The target was a DUF2513 domain-containing protein from Pseudomonas, possibly a single domain of a larger chain. Its binding site consisted of helical surfaces and an adjoining loop, and the binder was a nanobody.

Target sequence: MNREKKIIKHVLELANVMGHAPNPEKMTLSEIAKKQNFNAEQTALLVHNVRILDDRGLIVVDKSQNQDATFWTLDRLTWDGHDYLDGLTEKDK

Starting nanobody: QVQLVESGGGLVQAGGSLRLSCAASGRLGEGILIGWFRQAPGKEREIVGAIAWSVPYTYYADSVRGRVTISRDYAQNTVYLQMNSLKPEDTAVYYCAAGRYSRGTRMDRPSEYDYWGQGTQVTVSS

Modelled complex:
């Protein structure tokens, strides 16, 4: 699995687990990158893929009218996001 | 199949600190939650917090938020519960548990976890 596909699956899995927590603490994309020890290039890939997943309706992202996507917070998977992630997990088996 | 063994429990004075360990035998991977639960005498088992094994997510119950930290060590296949500013009401048997999260799962429900350790006693004296 290439680096971009690994980042997409990582974002989907993180959104998945957050949706199962009672009163989940929100994490900005910059906080996610920090926890993963991402460098600038990896952080840019994270932001890029979050934009794509959001545009495709696979995740819910709270933008709070912030143009800088590193301040957006990841919320949860949509129904389609769950189906997409399930499909990736089955193929990797 | 996963086996979990808790350690690090004991007697500690109020205001003190304690670190519990949960060593897993068997593979932990994607989609796995490790939860810390506790049960005081006469009470139901309640969540303390949880950590996702493969993504950077931790959850803490409101009753312990700010006083506990859950971390993991991939090389040792171990999850830790660091507890600070301990209070007598933290006295309980502490369990670690492993389960797979899927659509409809709630991480604070003990029934969502398939594997459980035997528990370790934590006693906080006043």

Residues are numbered sequentially along each chain, without an antibody numbering scheme. All structures and effects on binding described here came from computer prediction, not laboratory testing.

At the start, the nanobody's CDR2 lay against target Leu14, Val17 and Met18, while CDR3 reached target His20, Pro22 and an acidic patch at Asp83 and Asp86. Binder Glu30 in CDR1 paired with target Lys9, and framework Arg65 with target Glu25. Each variant was compared with its parent, the best design up to that point.

## Variant 1: G31R/V55L

G31R/V55L was predicted to improve binding greatly and became the parent. In CDR1, Gly31 had made no lasting contact, whereas arginine formed salt bridges with target Glu13 and Asp86, packed against Leu85 and hydrogen-bonded to Thr89. In CDR2, Val55 had touched target His10 and Leu14; the longer leucine covered Glu13, Leu14 and Val17. Both charge pairing and nonpolar packing could have helped, but their shares could not be separated.

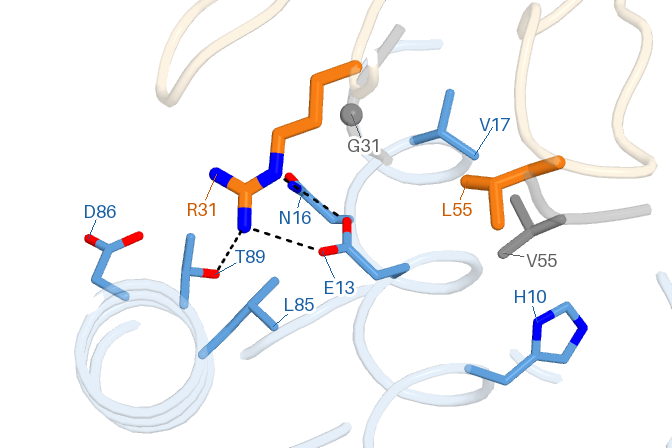
G31R/V55L near target Glu13, Val17, Asp86 and Thr89, with old side chains in gray, new ones in orange and target residues in blue. Throughout, dashed lines are the polar contacts of just the one model drawn; the text follows the consensus of the predictions, so the two can differ.

## Variant 2: Y59G/Y101T

Y59G/Y101T ranked far lower, and the model could not place the nanobody with confidence. Binder Tyr59 in CDR2 had rested on target Ala21 and Pro22, and Tyr101 in CDR3 on Val17 and His20. Losing both rings probably removed much packing surface, though neither substitution could be blamed individually.

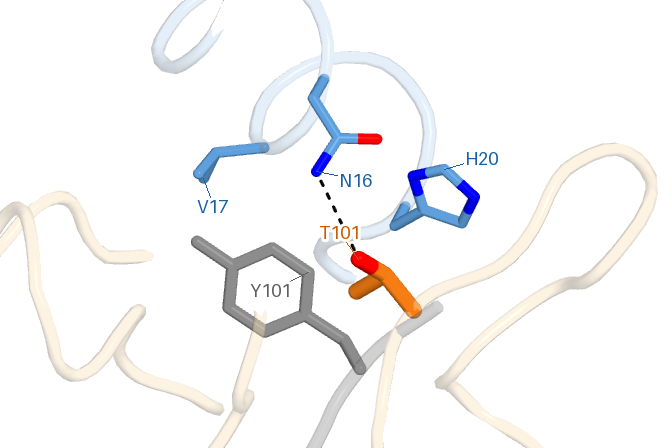
Y101T beside target Asn16, Val17 and His20.

## Variant 3: M107I

M107I, in CDR3, was expected to hurt binding. Like methionine, isoleucine made a main-chain hydrogen bond with target His20 and packed against His20 and Ala21, while binder Pro56 gained a contact with target Gln36. The contacts did not explain the decline.

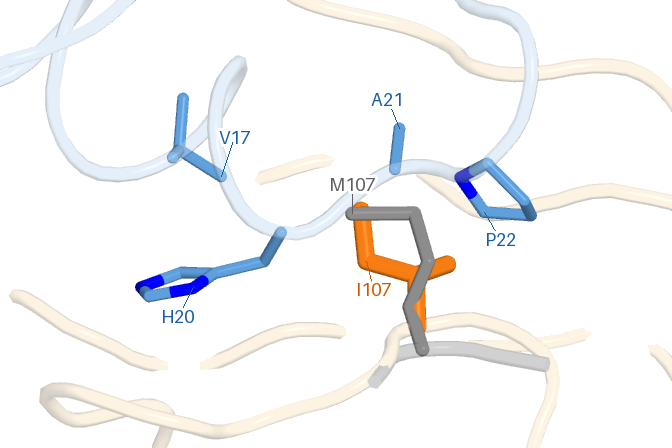
M107I near target His20, Ala21 and Pro22.

## Variant 4: R103H

The CDR3 substitution R103H was predicted to weaken binding. Arginine had lain against target Trp79 and His82 and formed salt bridges with Asp83 and Asp86. Histidine kept the His82 packing and hydrogen-bonded to His82 and Asp86, but being shorter and mostly uncharged, it seemed a poor match for the acidic patch. Binder Arg31 also lost contact with target Leu85.

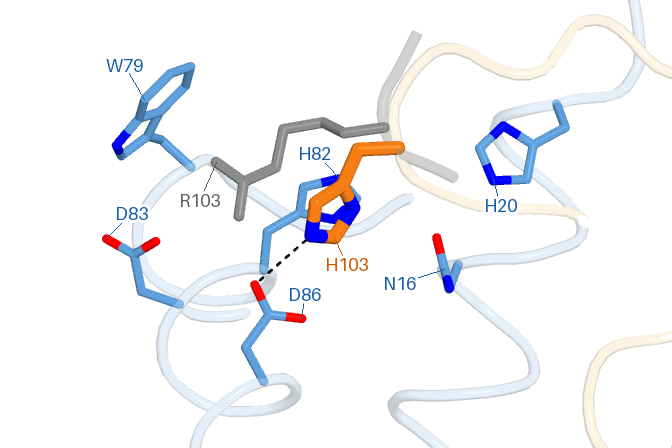
R103H with target Trp79, His82, Asp83 and Asp86.

## Variant 5: Y101K

On its own, Y101K was predicted to impair binding severely, leaving no reliable binding mode. The CDR3 tyrosine had covered target Val17 and His20. A flexible, charged lysine presumably could not reproduce the broad face of the ring, even with target Glu13 nearby.

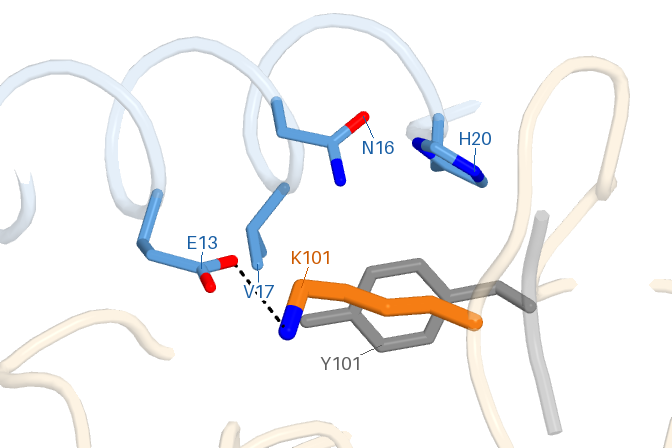
Y101K near target Glu13, Val17 and His20.

## Variant 6: R31S

With R31S the design ranked far lower, and its position on the target became uncertain. Serine had neither the length nor the charge with which this CDR1 arginine had linked target Glu13 and Asp86 and reached Leu85 and Thr89. This suggested that Arg31 was a major anchor, although it did not show what Leu55 had added.

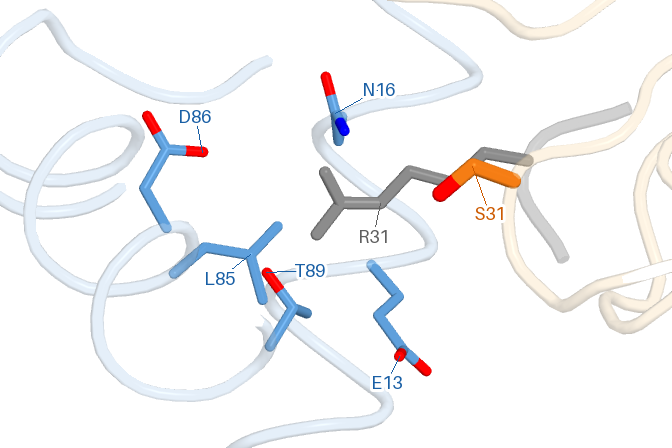
R31S with target Glu13, Leu85, Asp86 and Thr89.

## Variant 7: S102P

S102P was predicted to strengthen binding and was carried forward. In the parent, this CDR3 serine had only grazed target His20; with proline, the backbone hydrogen-bonded to it. Neighboring Tyr101 gained its own backbone hydrogen bond to His20 and packing on target Asn16, and binder Leu33 settled against target Val17, although binder Thr105 lost packing on His20. Proline restricts backbone motion, so it may have held the loop in a shape suited to His20.

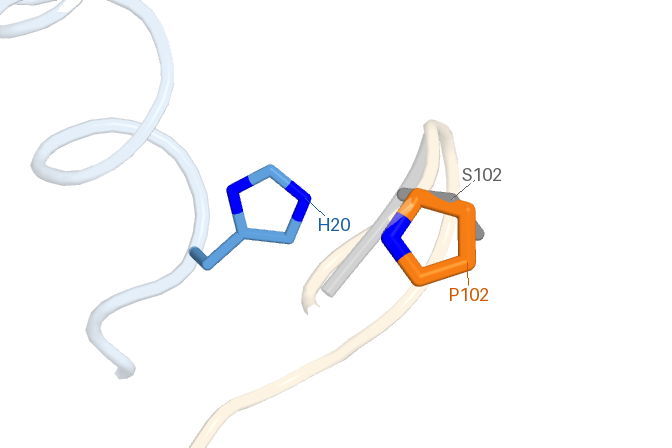
S102P beside target His20.

## Variant 8: R103L

R103L was expected to hurt binding. Leucine gave up the arginine's salt bridges to target Asp83 and Asp86 and its packing on Trp79 and His82, instead touching His20 and making a backbone hydrogen bond to it. Binder Leu33 and Leu55 both came away from target Val17, and Tyr101 lost its hydrogen bond to His20. Removing the charged anchor apparently disturbed the fit beyond CDR3.

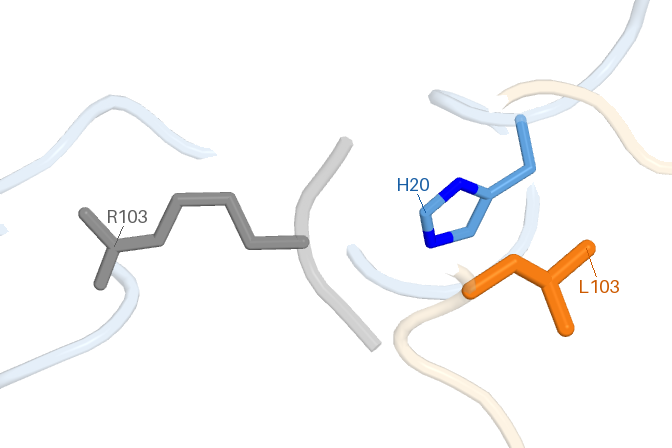
R103L beside target His20, with the parent laid onto the variant's pose.

## Variant 9: L55E/R103M

L55E/R103M ranked far below the parent, with no dependable placement on the target. Glutamate put a negative charge in CDR2 where leucine had packed against target Leu14, Val17 and the acidic Glu13. Methionine removed the CDR3 charge that had paired with target Asp83 and Asp86. Either could have been costly.

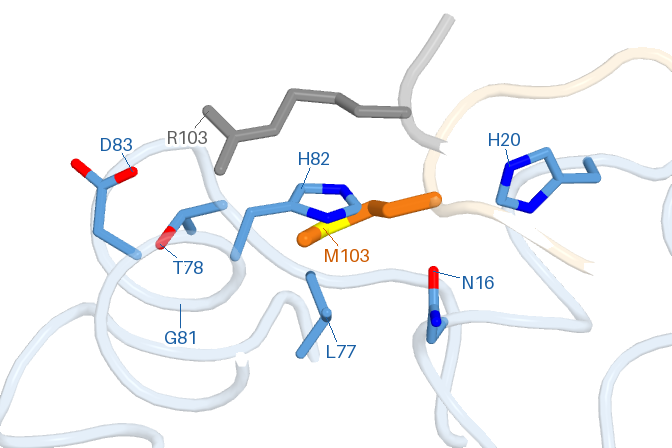
R103M near target His20, His82 and Asp83, with the variant laid onto the parent's pose.

## Variant 10: R103W

A large loss of binding was predicted for R103W. Tryptophan preserved the packing on target Trp79 and His82 and hydrogen-bonded to His82, but could not replace the salt bridges to Asp83 and Asp86. Elsewhere, binder Arg31 recovered a salt bridge to Asp86 that had lapsed in the parent, and framework Arg65 lost packing on target Glu25. As with histidine and leucine, the missing charge was the likely cause, though the contacts did not show why tryptophan fared worse than either.

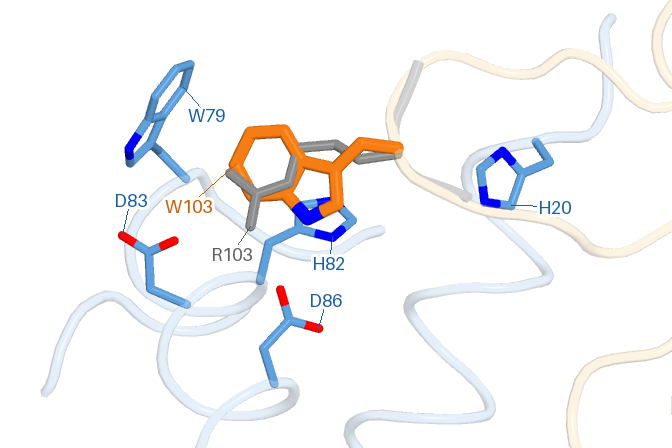
R103W with target Trp79, His82, Asp83 and Asp86.

## Variant 11: T105V

T105V, in CDR3, was predicted to weaken binding sharply. Threonine had hydrogen-bonded to target His20, whereas valine only packed against it. The two side chains are nearly the same shape, with a methyl replacing the hydroxyl, so the polar interaction was probably what mattered.

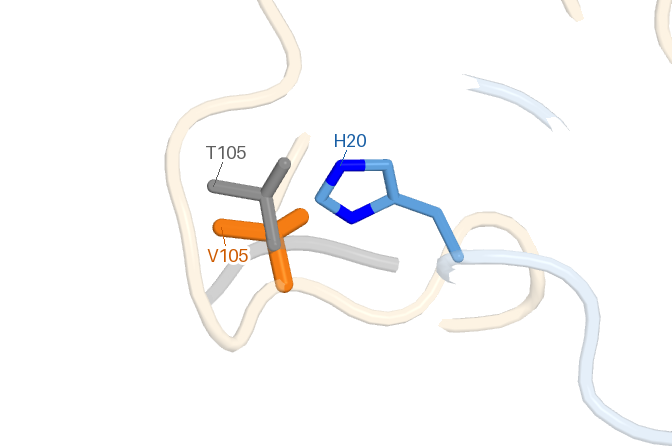
T105V beside target His20.

## Variant 12: P56T/R106Y

P56T/R106Y ranked lower. In CDR2, threonine kept the proline's contact with target Lys35, lost His10 and hydrogen-bonded to Gln36. In CDR3, tyrosine packed against target His20, Ala21 and Pro22, where arginine had made only glancing contact. Binder Tyr57 also reached target Ala21, but Leu33 left Val17 and Tyr101 lost both its packing and its hydrogen bond with His20. These losses may have outweighed the gains, and could not be assigned to either substitution.

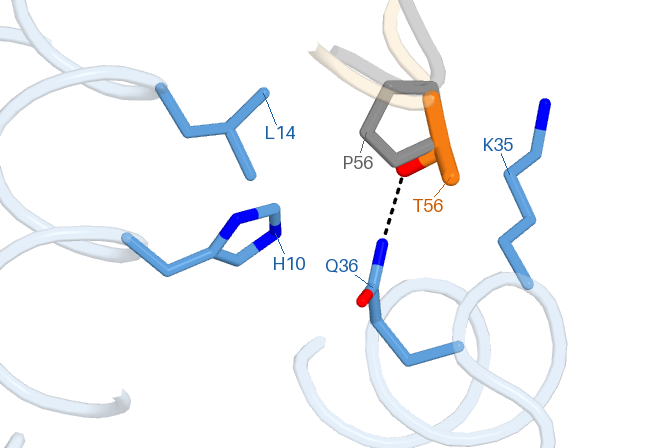
P56T with target His10, Leu14, Lys35 and Gln36.

## Variant 13: Y101I

Y101I was expected to hurt binding badly, and no trustworthy complex emerged. In this parent, the CDR3 tyrosine had spanned target Asn16, Val17 and His20, with a backbone hydrogen bond to His20. Since nonpolar isoleucine fared poorly just as lysine had, the position seemed to need the size and flat shape of the ring more than hydrophobicity alone.

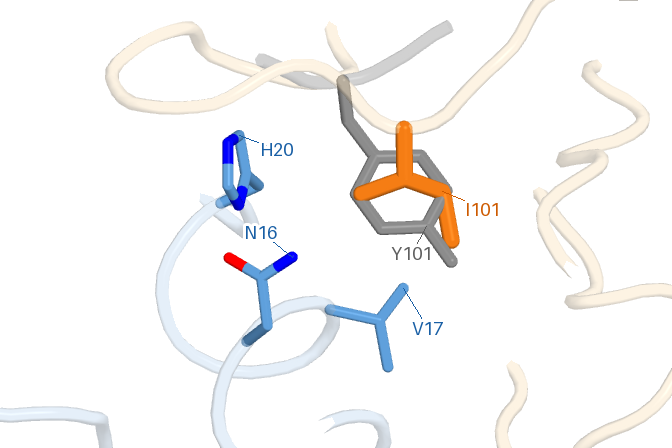
Y101I beside target Asn16, Val17 and His20.

## Variant 14: Y59N

The model predicted that Y59N would impair binding. The smaller asparagine in CDR2 still touched target Ala21 but no longer reached Pro22, and binder Leu33 lost contact with target Val17. Aromatic rings pack well against proline, which may explain the preference for tyrosine.

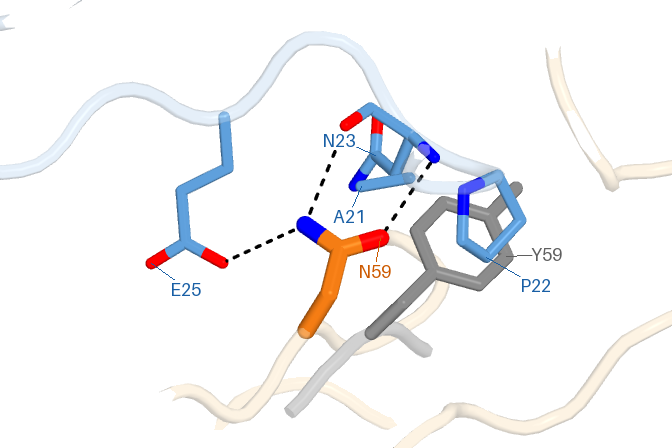
Y59N near target Ala21, Pro22, Asn23 and Glu25.

## Variant 15: Y57W

Y57W was predicted to improve binding and became the new parent. The CDR2 tyrosine had packed against target Val17 and Met18; tryptophan kept both and extended to Ala21. Its larger ring system probably covered this nonpolar patch more fully. Binder Arg31 also regained its salt bridge with target Asp86.

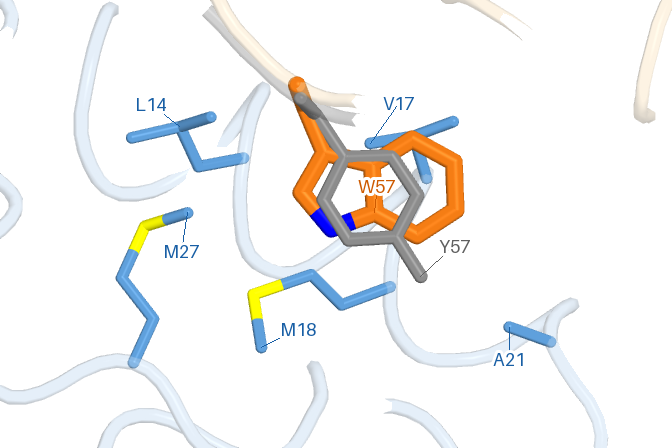
Y57W with target Leu14, Val17, Met18, Ala21 and Met27.

## Variant 16: L33F/L55A

L33F/L55A ranked far lower, and the model did not settle on a credible complex. Binder Leu33 in CDR1 and Leu55 in CDR2 had both touched target Val17, with Leu55 also covering Glu13 and Leu14. Phenylalanine might have crowded the site, or alanine might have left a gap; the paired change could not distinguish these.

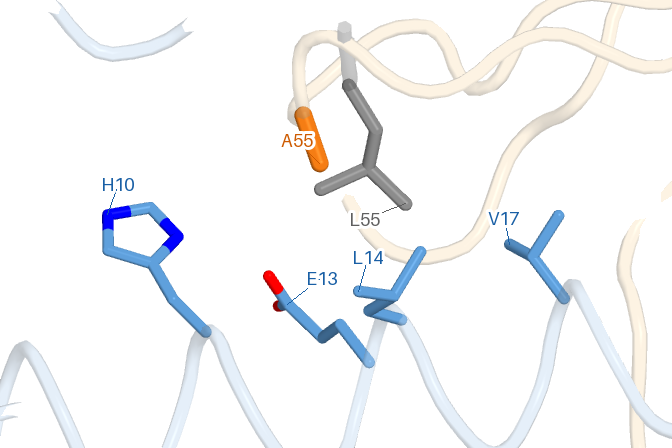
L55A with target His10, Glu13, Leu14 and Val17.

## Variant 17: Y101N/P102I

Y101N/P102I was predicted to weaken binding greatly, leaving the nanobody's placement unresolved. Both parent residues in CDR3 had made backbone hydrogen bonds to target His20, and the tyrosine had packed against Asn16, Val17 and His20. Given the single substitutions at position 101, losing the ring may have been enough, so the effect of replacing proline remained unknown.

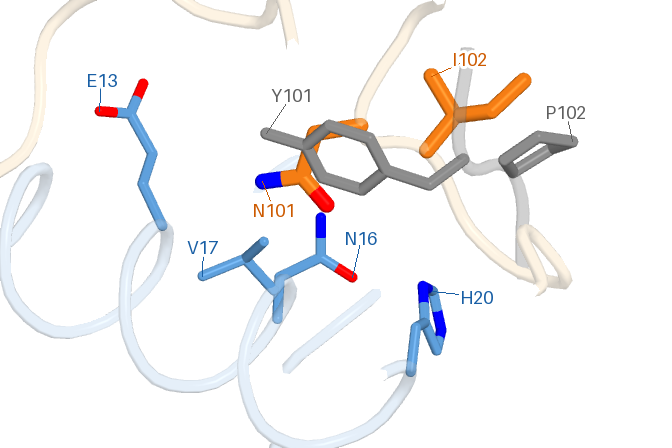
Y101N/P102I near target Glu13, Asn16, Val17 and His20.

## The final design

The best design was variant 15, carrying G31R/V55L/Y57W/S102P. It ranked far higher than the starting nanobody, and its interface was modelled with confidence.

Final nanobody: QVQLVESGGGLVQAGGSLRLSCAASGRLGERILIGWFRQAPGKEREIVGAIAWSLPWTYYADSVRGRVTISRDYAQNTVYLQMNSLKPEDTAVYYCAAGRYPRGTRMDRPSEYDYWGQGTQVTVSS

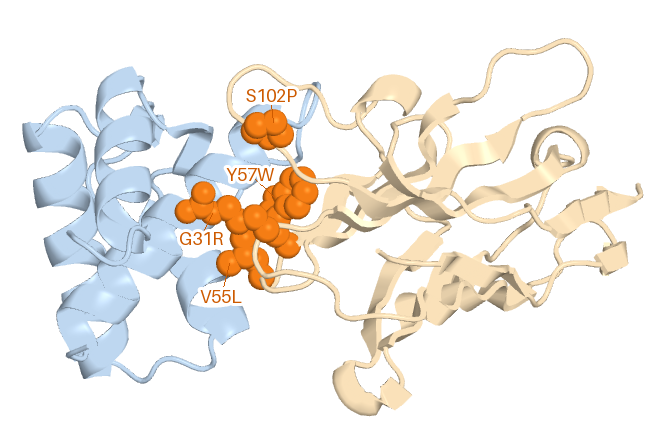
The final complex, with the target in pale blue, the binder in pale orange and side chains that differ from the start as orange spheres.

## What the predictions favored

The predictions favored long, positively charged side chains facing the target's acidic residues: binder Arg31 for Glu13 and Asp86, and Arg103 for Asp83 and Asp86. Serine at 31 and every replacement tried at 103 ranked lower, even where hydrogen bonds or packing remained.

On the nonpolar surface running from target Leu14 through Val17, Met18 and Ala21 to Pro22, the model preferred large rings, with binder Trp57 and Tyr59 both supported by single substitutions. Binder Leu33, Leu55 and Pro56 added packing, but were varied only in pairs of substitutions, so their individual requirements were less certain.

Around target His20, the predictions favored a precisely arranged CDR3, with tyrosine at 101, proline at 102, a hydrogen-bonding threonine at 105 and methionine over isoleucine at 107. The changes they argued against most clearly were removing either arginine's charge, giving up the ring at 101 or 59, and trading the hydroxyl at 105 for a nonpolar group.